# Reshaping a minibinder's interface with a Cellulomonas SH3 domain-containing protein

The surface this binder covers is a patch of β-strands and neighboring loops, where a few hydrophobic side chains lie among many arginines. It belongs to the histone acetyltransferase Rv0428c-like SH3 domain-containing protein from Cellulomonas, and the sequence here may be one domain of that protein.

Target: MTSPTAPAWRSMPPGERVVVRRRLPDPEPGGPRLTDVLGVVLRVEPVDVVLETTRGHVRVPGEDVVLWKVIPPRSPDRRLHRR

Starting minibinder, 94 residues: SERALLAELRREAGKLLRKVRNGEFDPKSKKDRAQVAKVAKLVKEAGKVSPKIKEELEPPVHSVEQMLAAGQVDDHFVDTIEYMLERLEFLMNQ

Predicted structure:
């Protein structure tokens, strides 16, 4: 028994840093319809993917995922808390 | 020309990235907000002449604009700008 049409987003690898391009659920008229979310894949659930971001968990409905890919780790020379 | 436009985009996004990485970006500063707007405008202009630029760069720029409007200048804001510039560099070095 096989599932030849499994959605590509279901193959997101838990533990990897990814970018997820997703459709917005309620876009403003004339505004953007797609945005990118960067985070680590926390888990792939039956209808959602959950990403851990620096701002917390972000849940993206799988049907809204347009594409995803693994991205390199964050740059080590970051100084977000300094002037 | 397209080359000049892309070079300007690279310069302005680079300035933005350096400022955010150093923790110097202030979402209440008119000048700093204008830098984001300038980058967004350049992405839109470049996207008109390059479908690849439009596809790769408009979604992350939209994320940056939404985060700025919400006053959310944190690691996620920087991550997104860094990603955008990495994609620009990749496309320019093909």
């Amino acid at each position: 028994m096989t599932s030849p049409t499994a959605p590509a987003w279901r193959s997101m690898p838990p533990g990897e840093r990814v970018v997820v391009r997703r459709r917005l659920p309620d876009p403003e008229p004339g505004g953007p319809r797609l945005t990118d979310v960067l985070g680590v894949v926390l888990r792939v659930e039956p209808v959602d993917v959950v990403l851990e971001t620096t701002r917390g968990h972000v849940r993206v409905p799988g049907e809204d995922v347009v594409l995803w890919k693994v991205i390199p780790p964050r740059s080590p020379d970051r100084r977000l808390h300094r002037r | 020309s397209e080359r000049a436009l892309l070079a300007e985009l690279r310069r302005e996004a680079g300035k933005l990235l350096r400022k955010v990485r150093n923790g110097e970006f202030d979402p209440k500063s008119k000048k700093d907000r204008a830098q984001v707007a300038k980058v967004a405008k350049l992405v839109k202009e470049a996207g008109k002449v390059s479908p690849k630029i439009k596809e790769e760069l408009e979604p992350p720029v939209h994320s940056v604009e939404q985060m700025l409007a919400a006053g959310q200048v944190d690691d996620h804001f920087v991550d997104t700008i860094e990603y955008m510039l990495e994609r620009l560099e990749f496309l320019m070095n093909q």

All structures and binding outcomes here are computed predictions, not measurements.

Binder helix 3 runs along the target strand carrying Leu34, Thr35 and Asp36, and the following binder loop meets target Arg55. Helix 4 covers the target's hydrophobic Val19, Leu38 and Ile71 and reaches its Arg17, Arg74 and Arg78. Each mutant is built on the running best and compared with it.

## Helix 4 and the loop before it

Given D74N and T80S, the model would expect greatly diminished binding. Binder Asp74, in the loop, forms a salt bridge with target Arg55, while binder Thr80 only grazes target Leu38. The mutant cannot be placed reliably on the target. Losing the negative charge is a plausible cause, though the two mutations are not separated. The starting design remains the running best.

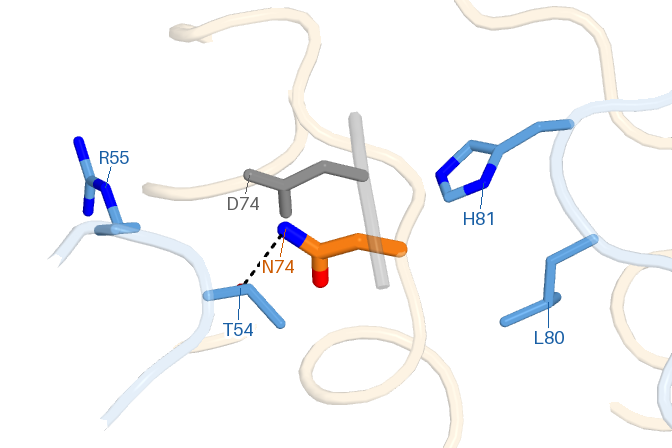
D74N near target Thr54, Arg55, Leu80 and His81, with the old side chain in gray, the new one in orange and target residues in blue. Each close-up shows one of several predicted models, with close polar atoms joined by dashes; the discussion ignores those that don't recur across predictions.

Should the binder carry H76Q and V78T, its predicted affinity will rise sharply. In helix 4, His76 rests against target Leu38, Thr53 and Arg55, with its backbone hydrogen-bonded to target Thr54. Gln76 keeps that bond and the Arg55 contact, and adds hydrogen bonds to the target's Thr54 side chain and its backbone at Leu38 and Thr54. A flexible amide that both donates and accepts probably suits these polar groups better than a ring does.

Binder Thr78 gives up the valine's contact with target Arg78, while binder Asp75 gains a salt bridge to target Arg74. Both mutations are carried forward.

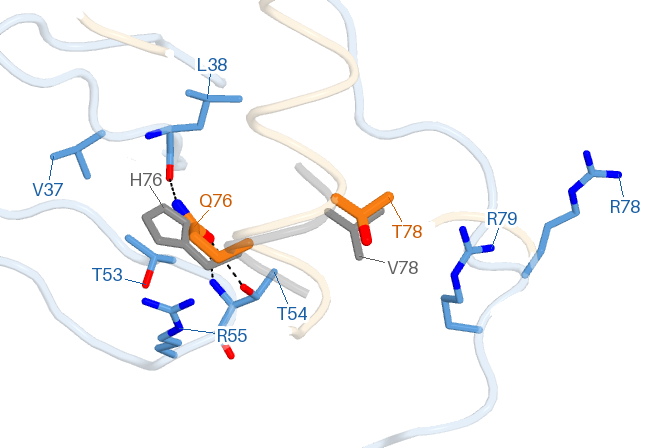
H76Q and V78T with target Leu38, Thr53, Thr54, Arg55 and Arg78.

## Helices 1 and 3

The pair V20I and P59A is predicted to be highly favorable for binding. In helix 1, Val20 has no lasting target contact, whereas the larger Ile20 reaches target Arg78. In helix 3, Ala59 lies against target Arg21, Leu34 and Thr35, just as the proline does. Elsewhere, binder Glu82 gains a hydrogen bond to target Ser75, and binder Asp75 loses its new salt bridge. The benefit may come from the added packing, a more regular helix without proline, or both. This mutant becomes the running best.

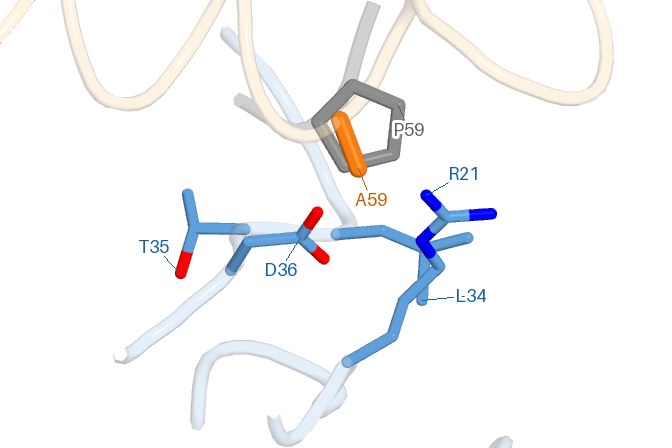
P59A beside target Arg21, Leu34, Thr35 and Asp36.

## Around target Thr54 and Arg55

Q72D with T78D is expected to weaken binding greatly. The side chain of binder Gln72 lies along target Arg55 and hydrogen-bonds to it, but the shorter Asp72 retains only a backbone bond. Binder Thr78, which in the running best now leans on target Arg78, becomes an aspartate that hardly reaches it. Neither new acid forms a salt bridge, so negative charge alone seems insufficient on this basic surface. Both are discarded.

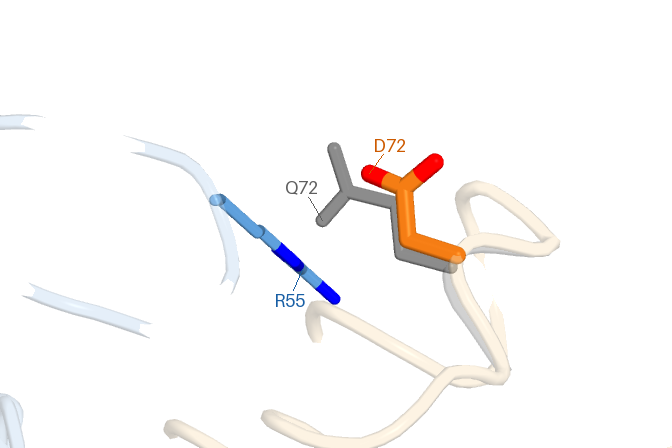
Q72D next to target Arg55.

Modelled binding after Q76A and F90E is much weaker. Binder Ala76 keeps the backbone bond to target Thr54 and the contact with target Arg55, but a methyl group cannot supply the amide's hydrogen bonds. Binder position 90 has no persistent target contact in either form, although a charge there could disturb the binder's own fold. The salt bridge from binder Glu56 to target Lys69 also disappears. The running best stands.

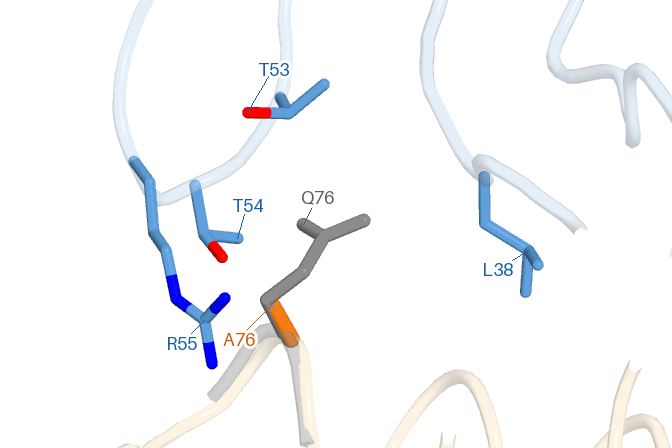
Q76A among target Leu38, Thr53, Thr54 and Arg55.

## Along the strand at target Asp36

After P60S and S63A, the predicted affinity is higher. Binder Pro60 simply rests on target Asp36, whereas Ser60 hydrogen-bonds to it through both backbone and side chain. Serine offers a backbone NH and a hydroxyl, both of which proline lacks. Binder Ala63 gives up Ser63's bond to the backbone of the same aspartate, so the polar link moves by a helical turn. Binder His62 also gains contact with target Thr35, and binder Tyr83 a hydrogen bond to target Lys69. Both mutations join the running best.

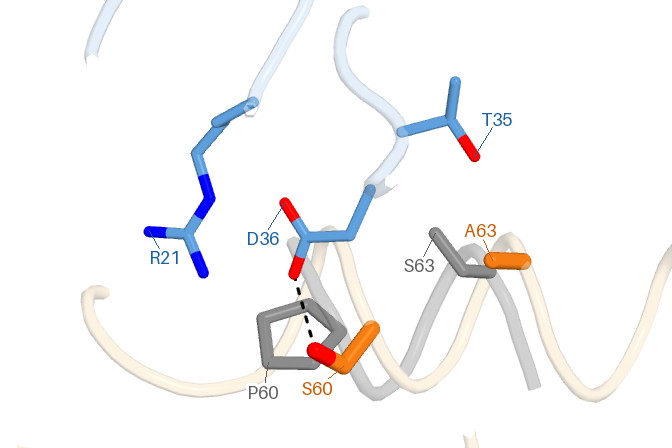
P60S and S63A with target Arg21, Thr35 and Asp36.

Given A59S and E82P, the model would expect far poorer binding. Binder Ala59 sits against target Arg21, Leu34 and Thr35, while binder Glu82 hydrogen-bonds to target Ser75 and pairs with target Arg78. The mutant has no dependable bound arrangement to inspect. Proline removes the charge and may distort helix 4, though the serine could also contribute. Neither is kept.

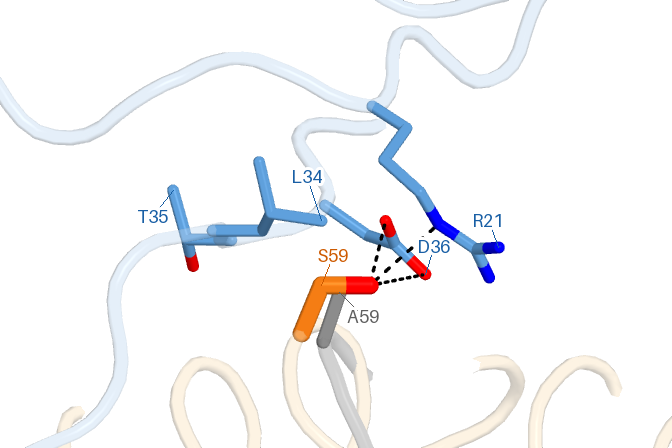
A59S near target Arg21, Leu34, Thr35 and Asp36.

## The target's arginine-rich tail

Should the binder carry R21V and E82R, its computed affinity will fall steeply. Binder Arg21 touches target Ser75, but Val21 makes no lasting contact. Binder Arg82 loses the glutamate's links to target Ser75 and Arg78, plausibly because the target's arginines repel it. Binder Asp75 gains a salt bridge to target Arg74 but lets go of target Leu80 and His81. The mutant is set aside.

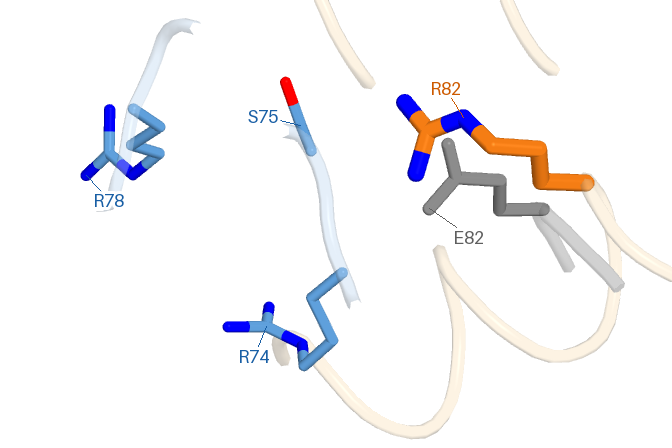
E82R with target Arg74, Ser75 and Arg78.

G23R with D74Y is predicted to be very unfavorable for binding. In the loop after helix 1, Gly23 skims target Asp77 and Arg78, and Arg23 merely brushes target His81 and Arg82. Binder Tyr74 still lies against target Arg55 but cannot form the aspartate's salt bridge, and binder Gln72 loses its backbone bond to that arginine. Packing seems a poor substitute for charge here. The running best is unchanged.

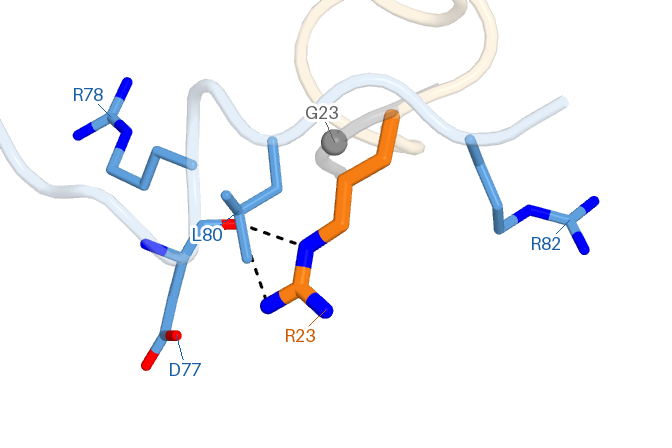
G23R near target Asp77, Arg78, Leu80 and Arg82.

## The central face of helix 4

D79H with Y83M is expected to weaken binding severely. Binder Asp79 forms salt bridges with target Arg17, Arg74 and Arg78. Binder Tyr83 covers target Val19, Leu38 and Ile71 and hydrogen-bonds to target Lys69. The model finds no trustworthy placement for the mutant. Histidine lacks the negative charge and methionine the ring and hydroxyl, so either could be responsible. Both are dropped.

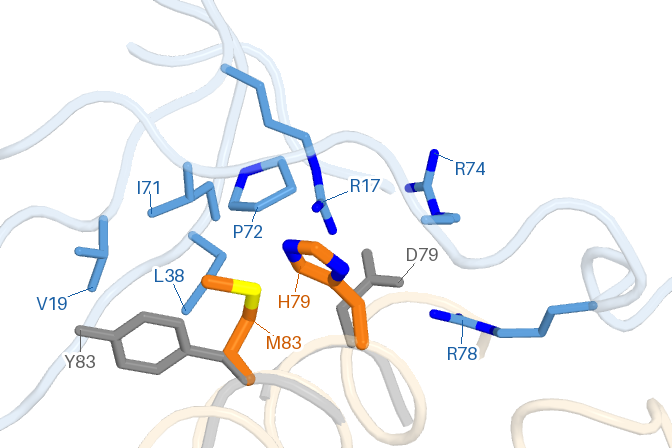
D79H and Y83M laid onto the earlier design's pose, with target Arg17, Val19, Leu38, Ile71, Arg74 and Arg78.

Predicted binding after A63R and D75T is weaker. Binder Ala63 makes only glancing contact with the strand, and Arg63 brings a positive charge close to target Arg55. Binder Asp75 touches target Thr54, Leu80 and His81 and hydrogen-bonds to target Arg78 and His81. Of these, Thr75 retains only the Thr54 contact. Repulsion and a looser hold on the tail may both matter, and the mutant is not kept.

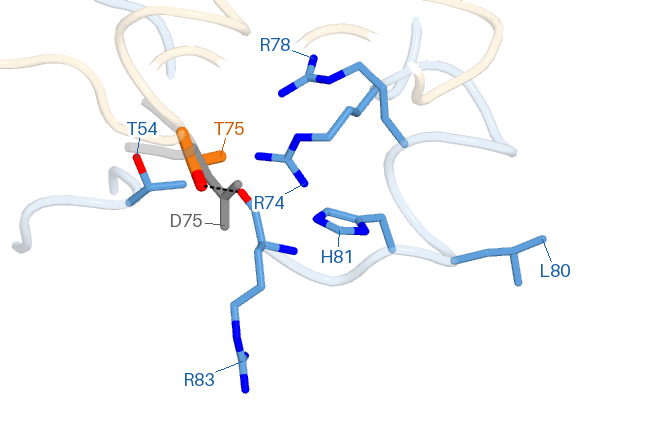
D75T among target Thr54, Arg74, Arg78, Leu80 and His81.

After D75Y and F77D, the modelled affinity is much lower. Binder Tyr75 keeps none of the aspartate's contacts, perhaps because its ring fits poorly between target Thr54 and the tail. Binder Asp77 trades the phenylalanine's faint contact with target Arg55 for a hydrogen bond to target Thr54, but neighboring binder Gln76 loses its bond to the backbone of target Leu38. The running best stays.

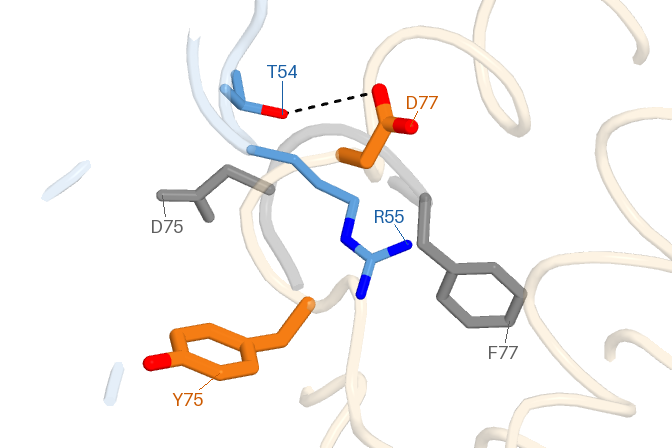
D75Y and F77D near target Thr54 and Arg55, with the old binder laid onto the new pose.

## The flanks formed by helices 1 and 3

Given G23E and M67T, the model would expect sharply reduced binding. Where binder Gly23 scarcely meets the tail, Glu23 sets a negative charge near target Asp77. In helix 3, the long Met67 lies against target Arg55, which the short Thr67 hardly reaches. Repulsion and lost packing are plausible causes. Since both mutants that replace Gly23 fare poorly, the binder loop may also depend on glycine's flexibility. Neither mutation is retained.

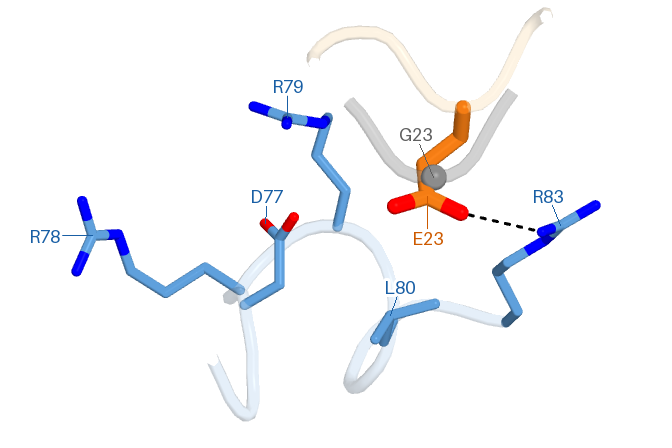
G23E near target Asp77, Arg78, Arg79 and Leu80.

Should the binder carry R21T and A59L, its predicted affinity will fall. Binder Thr21 preserves the contact with target Ser75. Binder Leu59 keeps the alanine's partners and also touches target Asp36, but binder Ser60 loses its hydrogen bonds to that aspartate, and binder His62 leaves target Thr35. The extra bulk may hold helix 3 away from the strand. This mutant is also passed over.

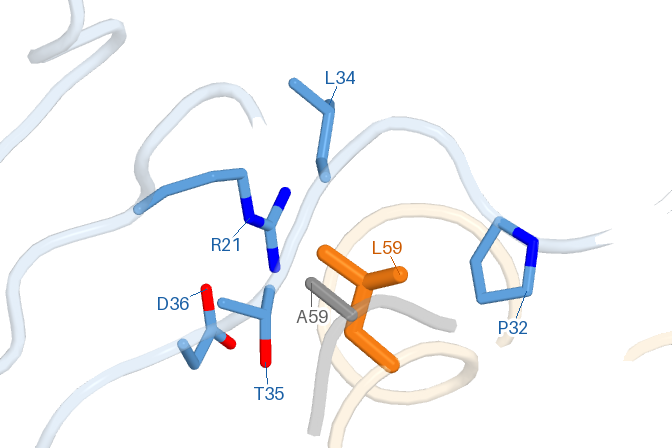
A59L with target Arg21, Pro32, Leu34, Thr35 and Asp36.

## Back at target Thr54 and Arg55

D74H with F77N is computed to be strongly unfavorable for binding. Binder His74 touches and hydrogen-bonds to target Arg55, but the salt bridge is gone. Binder Asn77 loses the phenylalanine's marginal contact with that arginine, and binder Gln72 loses both its packing and its backbone bond there. A hydrogen bond apparently cannot replace the charge pair, although removing Phe77 may carry its own cost. Both mutations are discarded.

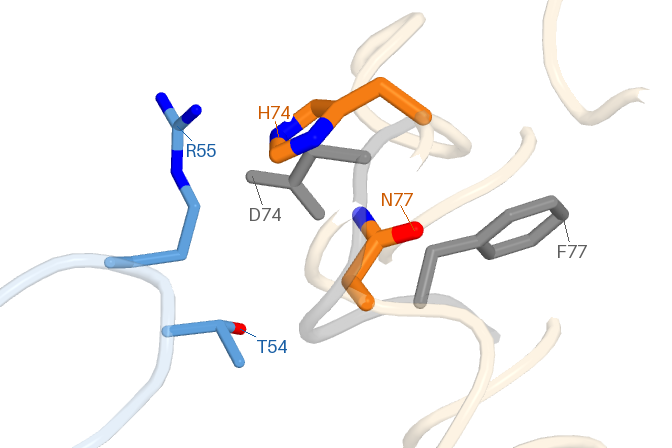
D74H and F77N beside target Thr54 and Arg55.

E55D with D74E is expected to leave binding about as it is. Binder position 55 bonds to target Arg21 through its backbone, which the shorter side chain leaves intact. Binder Glu74 preserves the packing and salt bridge with target Arg55. Set beside the asparagine, tyrosine and histidine mutants, this suggests that charge matters more than length at position 74. With no clear gain, the running best is retained.

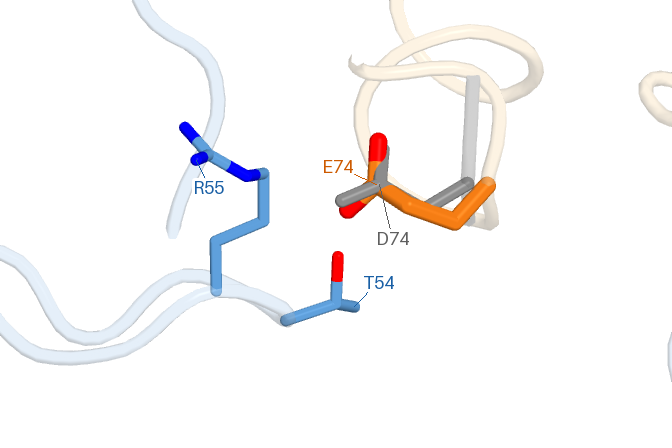
D74E beside target Thr54 and Arg55.

Computed binding after I20Q and Q76L is weaker. Binder Gln20 loses the isoleucine's contact with target Arg78. Binder Leu76 fits against target Leu38 and Arg55 and keeps the backbone bond to target Thr54, but like alanine it has no side-chain hydrogen bonds to offer. Filling the space is probably not enough, though the change at position 20 may share the blame. Neither is carried forward.

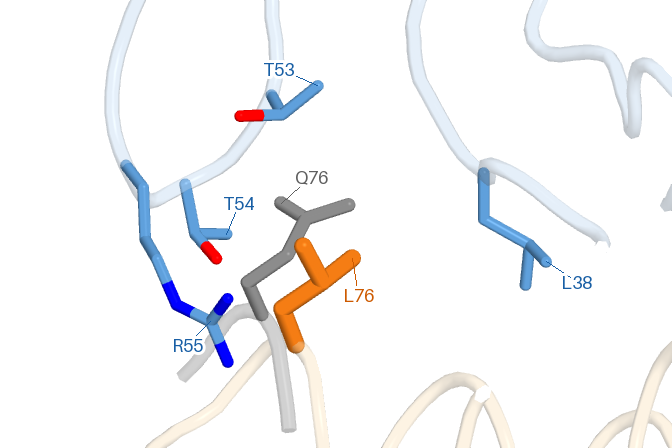
Q76L among target Leu38, Thr53, Thr54 and Arg55.

## The whole interface

The best design overall carries V20I, P59A, P60S, S63A, H76Q and V78T. It is predicted to bind far better than the starting design, and its interface is modelled with confidence.

Final sequence: SERALLAELRREAGKLLRKIRNGEFDPKSKKDRAQVAKVAKLVKEAGKVSPKIKEELEASVHAVEQMLAAGQVDDQFTDTIEYMLERLEFLMNQ

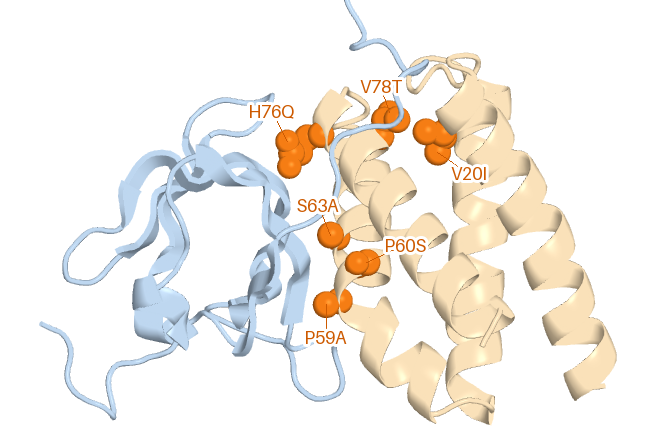
The final complex, with the target in pale blue, the binder in pale orange and the side chains that differ from the start as orange spheres.

Because the mutations come in pairs, what this target wants at any one position is an inference. The predictions favor acidic binder residues placed where they have specific partners: Asp or Glu at 74 for target Arg55, Asp79 for the target's arginine cluster, and Asp75 and Glu82 for its tail. They also favor binder Gln76, whose amide bonds to target Leu38 and Thr54, and binder Tyr83 over the hydrophobic strand surface.

Along the strand at target Asp36, the preference is for small binder side chains, with Ala59 and Ala63 flanking a hydrogen-bonding Ser60. Longer ones appear useful where they lie against arginines, as binder Ile20 does on target Arg78 and binder Met67 and Gln72 do on target Arg55.

The predictions argue against removing the paired acids, adding bulk at binder position 59 or 75, replacing Gly23 or putting proline within helix 4. They also disfavor positive charge at binder position 63 or 82, and aspartates at 72 and 78 that sit near the target's arginines without forming salt bridges.